Side-chain replacements in a minibinder against ribosomal protein S23

The target is 30S ribosomal protein S23 from Bacteroidota, possibly a single domain of it: MAKINRFEELDVWQLARQVSDDIYWLTQKGTFSKDFELKNQINWASGSIMDNIAEGFRRANRAEFILFLGYSSGSGTEVKSQLYRALDRHHVTLDCFNELYARTDRIGNMLFWLIQSLKKSPVRGLRYKVDEPEIAYLVEDFPDLAP

The starting design is a 64-residue minibinder: SLSNDETVALNLELIRLLVAERRKELKAAGINPDDPPYYISEDEMLQIAKILYLFQDLLEKKAQ

This is the structural model for those sequences.
Amino acid sequence: MAKINRFEELDVWQLARQVSDDIYWLTQKGTFSKDFELKNQINWASGSIMDNIAEGFRRANRAEFILFLGYSSGSGTEVKSQLYRALDRHHVTLDCFNELYARTDRIGNMLFWLIQSLKKSPVRGLRYKVDEPEIAYLVEDFPDLAP
Amino acid sequence: SLSNDETVALNLELIRLLVAERRKELKAAGINPDDPPYYISEDEMLQIAKILYLFQDLLEKKAQ
């Protein structure tokens, strides 16, 4: 079975990339393109989702990966909030809002399961460093990051 | 030590157990676990299982 060696292979990163690209093109059209503050905010937040996944993966450290996945989850929540502002300002249709909101929600759910699995797996680090409390801490002490 | 495939399979079973427990919690709270955002596919679980293996492999290389 093939190893995952690159962050580009992560399904959650690929979905975040797709959402970021769709948001970029959406903000170049119509009334959204003239709302400079909101379009800059939502492009930054959506880009941060994929960027934090990639940065966390690069660290190759369980605790740091969980930390950066948490940052990605927070950025996803910002995008959802900003989509409400885009809807309220009539920059997007209800169908467009629902579609982007649902994909952003799914990214959050994928991040939730990845984070929970990293926290709760039988810890190979304990086998590697049996007397290291930080591994037990990582399994038990990180809060649920569900949105 | 376990083979790569055996380790990924064990990780996948762990994730299936976590998902099953979460589904019970959601149902008890009156939430349909098949609705977004709660649903997770077998392919998504498998990818997480491979990610867990990656971190195990790195930790074993750092150990004696």
């Amino acid at each position: 079975m093939a190893k995952i060696n690159r962050f580009e292979e992560l399904d959650v990163w690929q979905l975040a990339r797709q959402v970021s690209d769709d948001i970029y093109w959406l903000t170049q059209k119509g009334t959204f393109s003239k709302d400079f503050e909101l379009k800059n905010q939502i492009n930054w937040a959506s880009g941060s989702i994929m960027d934090n996944i990639a940065e966390g993966f690069r660290r190759a450290n369980r605790a740091e990966f969980i930390l950066f996945l948490g940052y990605s989850s927070g950025s996803g929540t910002e995008v959802k909030s900003q989509l409400y502002r885009a809807l309220d300002r009539h920059h997007v249709t209800l169908d467009c809002f629902n579609e982007l909101y649902a994909r952003t929600d799914r990214i959050g759910n994928m991040l939730f399961w990845l984070i929970q699995s990293l926290k709760k797996s039988p810890v190979r680090g304990l086998r590697y460093k049996v007397d290291e409390p930080e591994i037990a801490y990582l399994v038990e002490d990180f809060p649920d990051l569900a949105p | 030590s376990l083979s790569n495939d055996e380790t990924v399979a064990l990780n996948l079973e762990l994730i299936r157990l976590l998902v099953a427990e979460r589904r019970k919690e959601l149902k008890a709270a009156g939430i349909n676990p098949d609705d977004p955002p709660y649903y997770i596919s077998e392919d998504e679980m498998l990818q997480i299982a491979k990610i867990l293996y990656l971190f195990q492999d790195l930790l074993e290389k750092k150990a004696q």

Nothing here has been assayed; all structures and effects on binding are a model's predictions.

The first candidate carries I15S in helix 1 and is predicted to impair binding. The isoleucine only grazes the target's S117, and the serine version cannot be placed reliably on the target, so contacts do not explain the loss. The starting design remains the parent, meaning the best design so far, on which each candidate is built and against which it is judged.

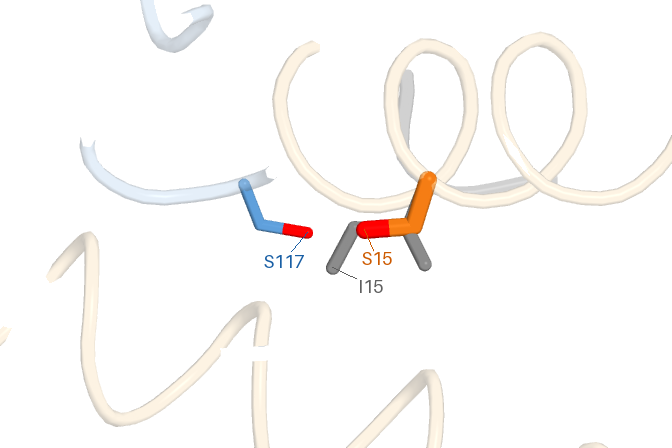
I15S beside the target's S117, with the old side chain gray, the new one orange and target residues blue. Only one of the repeated predictions is pictured each time, with dashes for its possible hydrogen bonds; only those that persist from model to model count as bonds in the text.

N4Y, near the start of helix 1, is predicted to improve binding greatly. The asparagine has no lasting contact with the target, whereas the tyrosine lies against the target's M1, A2 and K3 and hydrogen-bonds to the A2 backbone. The binder shifts, and its K50 also bonds to that backbone. A long aromatic side chain with a polar tip plausibly reaches the target's N-terminus where asparagine falls short. This candidate becomes the parent.

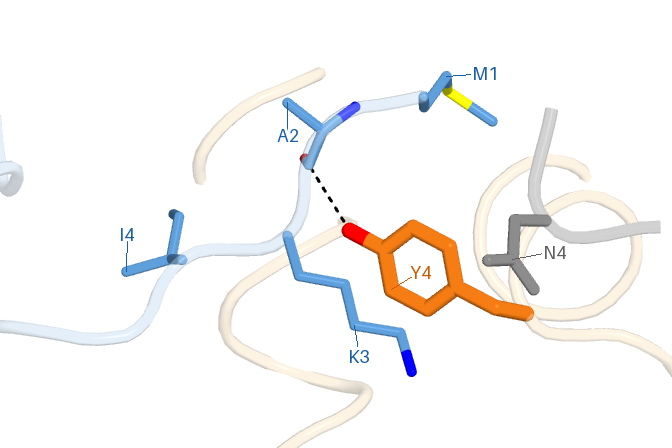
N4Y with the target's M1, A2, K3 and I4.

In helix 2, Y53L is predicted to be damaging and is dropped. The tyrosine brushes the target's K3, while the leucine finds no steady partner. So faint a contact hardly accounts for the result.

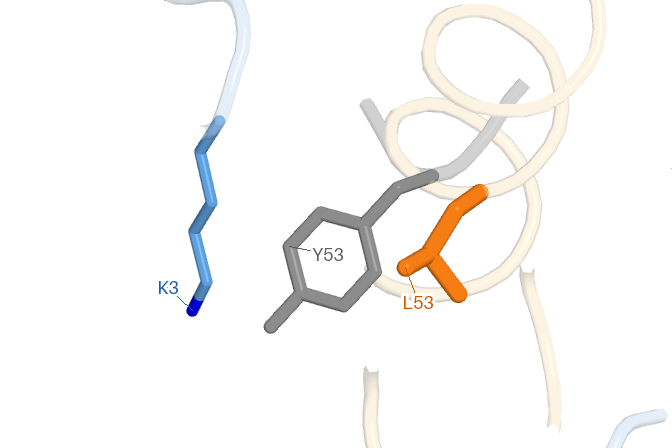
Y53L next to the target's K3.

The helix 1 replacement L10Y is predicted to leave binding about unchanged. Unlike the leucine, the tyrosine reaches the target, at P122, and helix 2 gains contacts as the pose adjusts. However, the binder's Y4 loses its hold on the target's M1 and A2, so gains and losses may cancel. The parent stays.

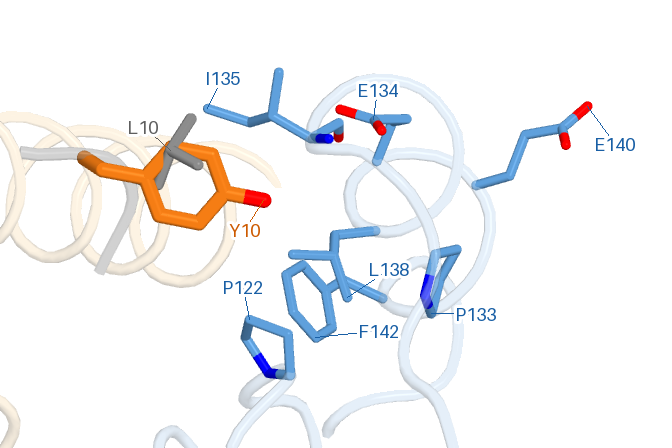
L10Y with target residues including P122, I135, L138 and F142.

Pairing Y4W with E13I, both in helix 1, is predicted to impair binding severely. In the parent, Y4 grips the target's N-terminus and E13 makes no steady contact. The candidate has no trustworthy pose to compare. Tryptophan may fit poorly where tyrosine sits, but the two effects cannot be separated, and neither replacement is kept.

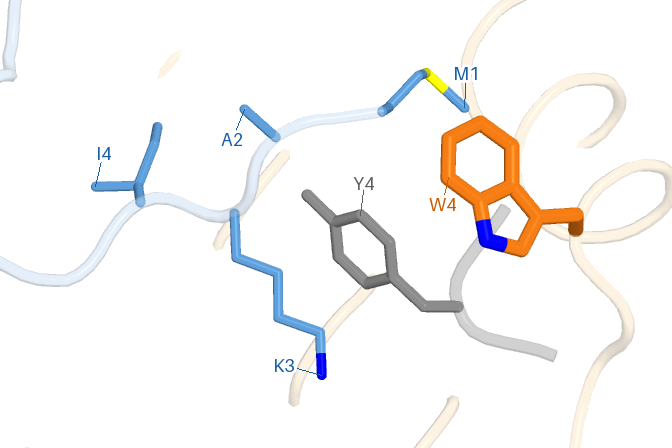
Y4W, overlaid on the parent's pose, with the target's M1, A2, K3 and I4.

E44K, in helix 2, is predicted to impair binding. The glutamate forms a salt bridge with the target's R106, while the lysine merely rests against R106 and M110. The binder moves, and its Y39 backbone loses a hydrogen bond to R106. Setting a positive charge beside an arginine is the likely cost, and E44 stays.

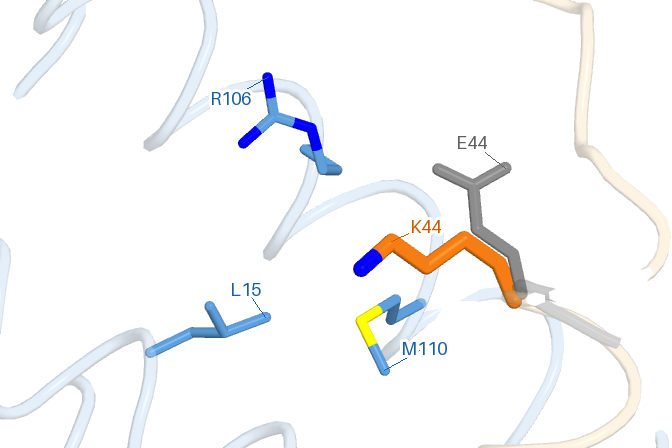
E44K with the target's L15, R106 and M110, the parent overlaid on the new pose.

Shortening a helix 2 side chain with I48V is predicted to be tolerated. Valine keeps the isoleucine's contacts with the target's W113 and L114 and adds M110, so this hydrophobic patch seems to accept either. In the shifted pose the binder's Q47 and I51 gain contacts while its Y4 loses some. With no net advantage, the parent is retained.

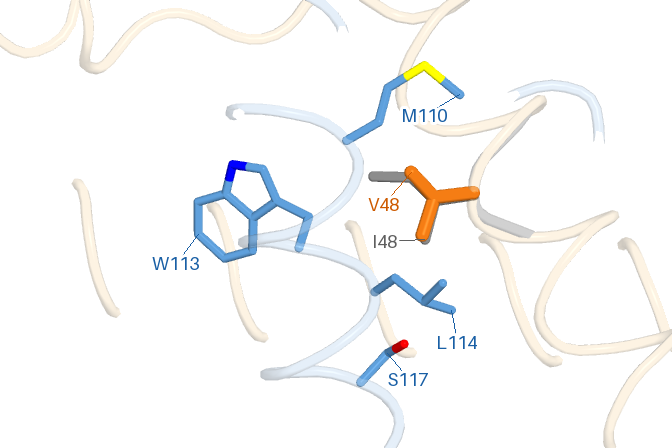
I48V with the target's M110, W113, L114 and S117, the parent overlaid on the new pose.

P37Y, in the loop between the helices, is predicted to make little difference. Both residues lean on the target's D105, but the tyrosine version lacks the backbone hydrogen bond to the target's N109, which suggests that bond is dispensable. It is not carried forward.

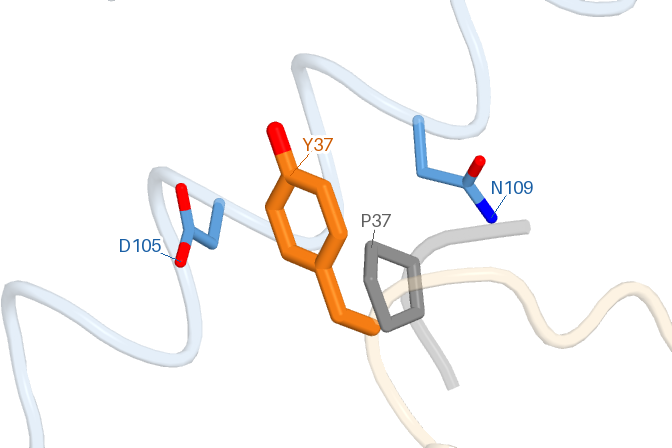
P37Y near the target's D105 and N109.

Together, E13D in helix 1 and F55L in helix 2 are predicted to be very damaging. Position 13 has no steady target contact with either acid. The phenylalanine nestles among the target's F57, A60, N61, R62, F65 and L118, whereas leucine reaches only A60 and R62. An underfilled, partly aromatic pocket is the likelier cause, although F55L is not tested alone. Both are discarded.

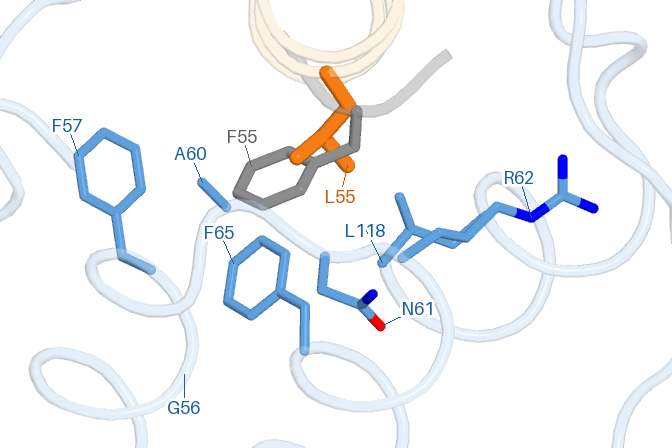
F55L among target residues including F57, A60, R62, F65 and L118.

The candidate with L52I in helix 2 is predicted to bind about as well as the parent, which it does not displace. Leucine touches the target's S117, L118 and S121, and isoleucine keeps only S117. The binder's I51 picks up the target's F65 as the pose shifts, perhaps compensating.

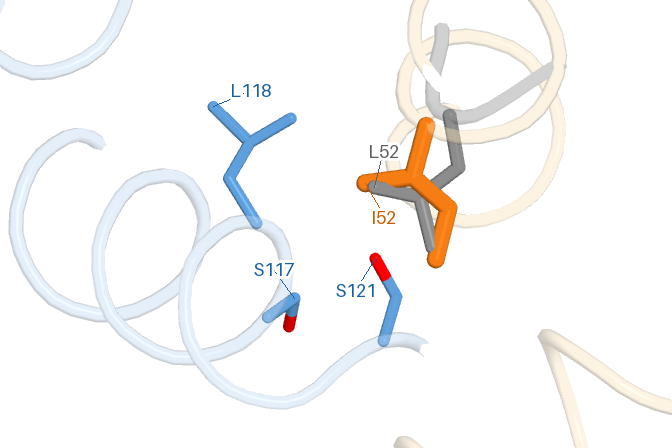
L52I with the target's S117, L118 and S121.

Combining V8W and L18Q in helix 1 is predicted to impair binding sharply, so neither is adopted. Position 8 still meets the target's M1, and position 18 its K120. Yet the binder's D5 loses the target's M1 and its Y4 no longer lies against A2, despite new contacts elsewhere. Tryptophan might crowd the target's N-terminus, or glutamine might suit the nonpolar stem of K120 less well than leucine.

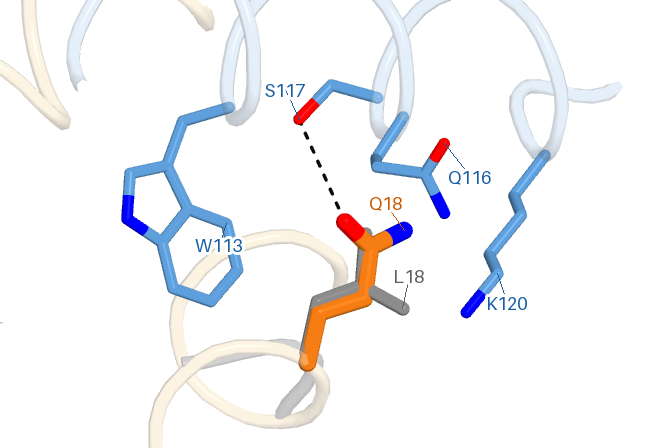
L18Q with the target's W113, Q116, S117 and K120.

I15Y, in helix 1, is predicted to be highly damaging. Where isoleucine scarcely reaches the target's S117, tyrosine hydrogen-bonds to it and presses against both it and W113. But the binder shifts, pulling its L14 off the target's S121 and its P37 off D105 and N109. The ring may wedge the surfaces apart, gaining local contacts at the expense of the overall fit. I15 stays.

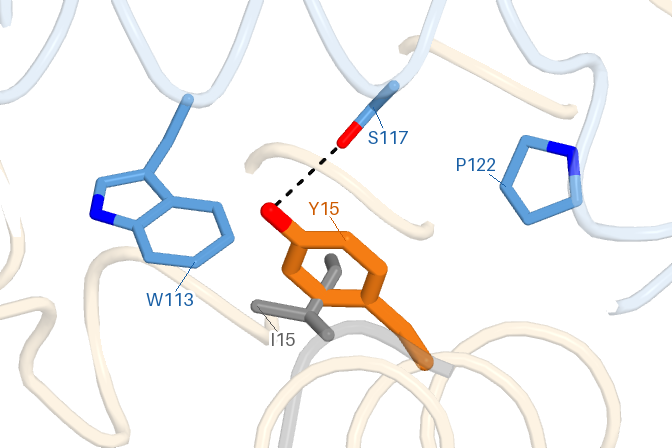
I15Y with the target's W113, S117 and P122.

The helix 1 pair D5E and I15V is predicted to impair binding and is set aside. Glutamate still touches the target's M1 but lacks the aspartate's hydrogen bond to its backbone. Valine, like isoleucine, just skims the target's S117. The pose shifts, and this candidate alone cannot tell which replacement matters.

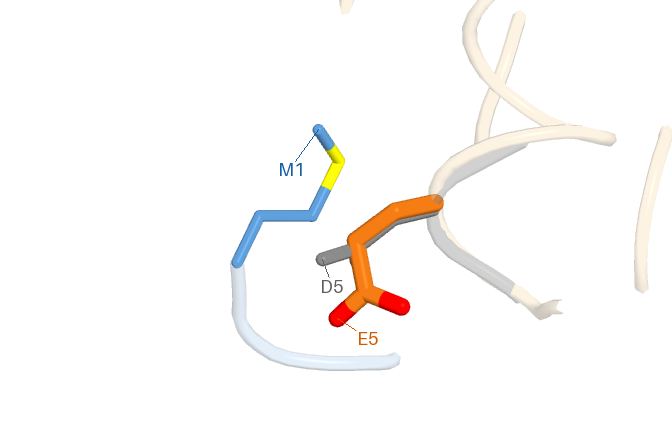
D5E beside the target's M1, the parent overlaid on the new pose.

E13G is predicted to be tolerated, without a gain that would change the parent. Neither residue holds a target contact from this helix 1 site. That tolerance hints that Y4W and F55L drive the losses in their pairs, though glycine cannot stand in for isoleucine or aspartate.

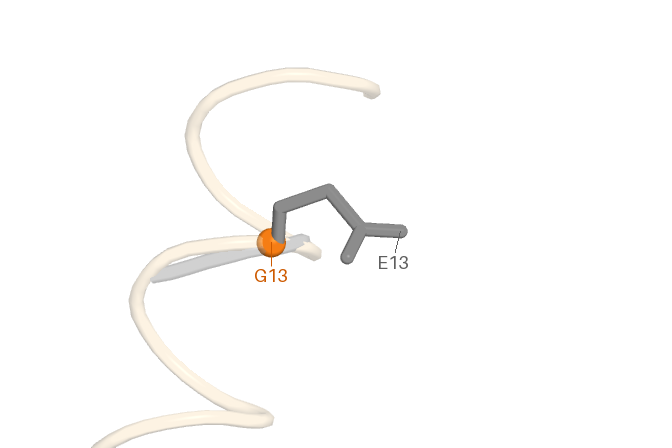
E13G, the parent overlaid on the new pose, with no target residue near enough to draw.

Toward the end of helix 2, L59E is predicted to be advantageous. The leucine has no consistent target partner, while the glutamate forms a salt bridge with the target's R62 and touches V123. The benefit probably comes from offering an acid to a basic part of the target. This candidate, carrying N4Y and L59E, is the new parent.

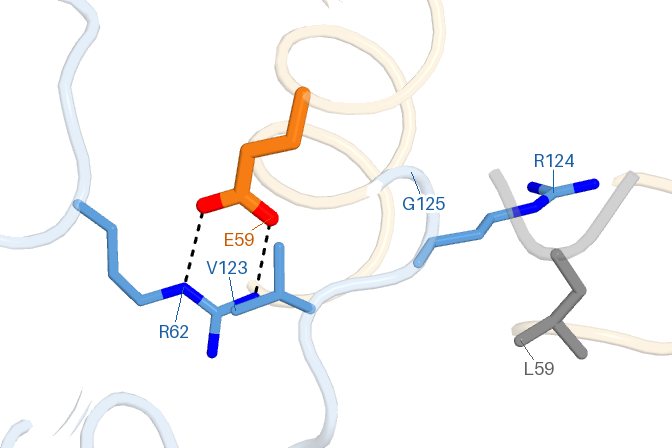
L59E with the target's R62, V123, R124 and G125, the previous parent overlaid on the new pose.

On its own, D5E is predicted to be neutral, and it is not kept. Again the contact with the target's M1 survives and the backbone hydrogen bond goes. Although the parent now differs, this points to I15V as the costly half of the earlier pair. Isoleucine may be the size that best supports helix 1 in its bound position.

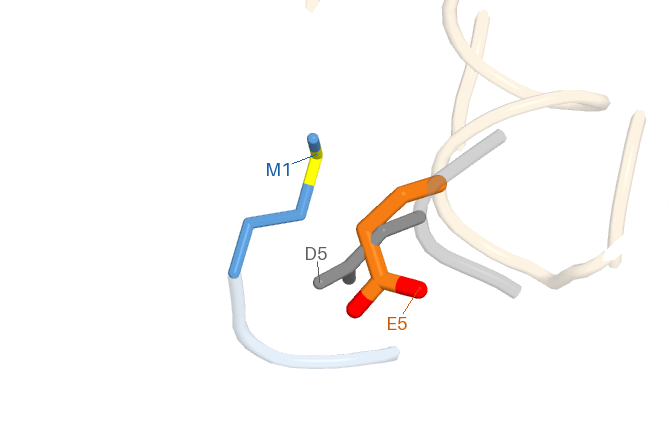
D5E next to the target's M1.

L17K in helix 1 and P37G in the loop are jointly predicted to improve binding, and both enter the parent. Position 17 has no steady target contact before or after. Glycine gives up the proline's backbone hydrogen bond to the target's N109 and only brushes D105 and N109. The contacts do not explain the gain. A more polar surface or a more flexible loop could help, but neither replacement can take the credit alone.

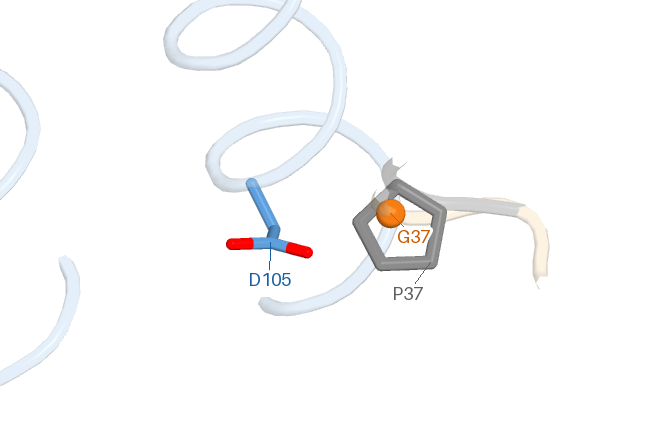
P37G beside the target's D105.

Q47M, in helix 2, is predicted to leave binding much the same. Glutamine contacts the target's I4, L10 and D11, with hydrogen bonds to D11 and the backbones of E9 and D11. Methionine keeps only the packing against L10 and D11, while the binder's E44 gains the target's M110. Those bonds may do little more than repay the cost of taking an amide out of water. The parent keeps Q47.

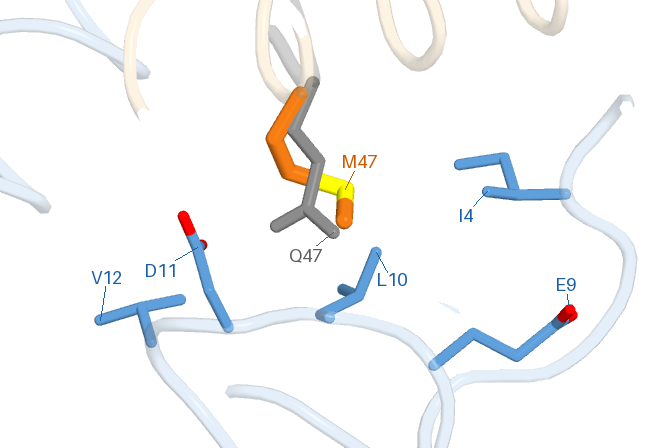
Q47M with the target's I4, E9, L10, D11 and V12.

The best design overall carries N4Y, L17K, P37G and L59E, and is predicted to bind far better than the start, with a confidently modelled interface: SLSYDETVALNLELIRKLVAERRKELKAAGINPDDPGYYISEDEMLQIAKILYLFQDLEEKKAQ

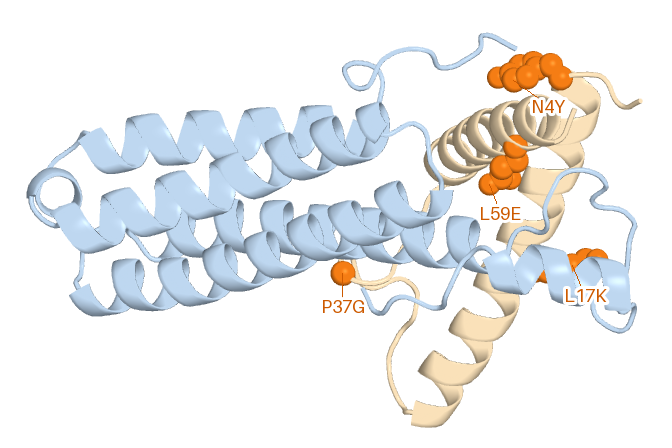
The final complex, with the target pale blue, the binder pale orange and side chains that differ from the start as orange spheres.

For this target, the predictions favor a hydrophobic face on helix 2, with the binder's I48, I51 and L52 covering the target's L10, W113, L114 and L118, and probably an aromatic ring at binder position 55 for the pocket by the target's F65. Conservative replacements at 48 and 52 are tolerated, as is methionine at 47. Around that core, they favor tyrosine at binder position 4 for the target's N-terminus, acids at 44 and 59 facing the target's R106 and R62, and isoleucine at 15. The binder's K17 and G37 are favored as a pair.

The predictions argue against lysine at binder position 44, leucine at 53, and shrinking or enlarging residue 15, as well as the pairs V8W with L18Q, Y4W with E13I, and E13D with F55L. They also caution against adding bulk for a new contact when it pulls existing ones apart.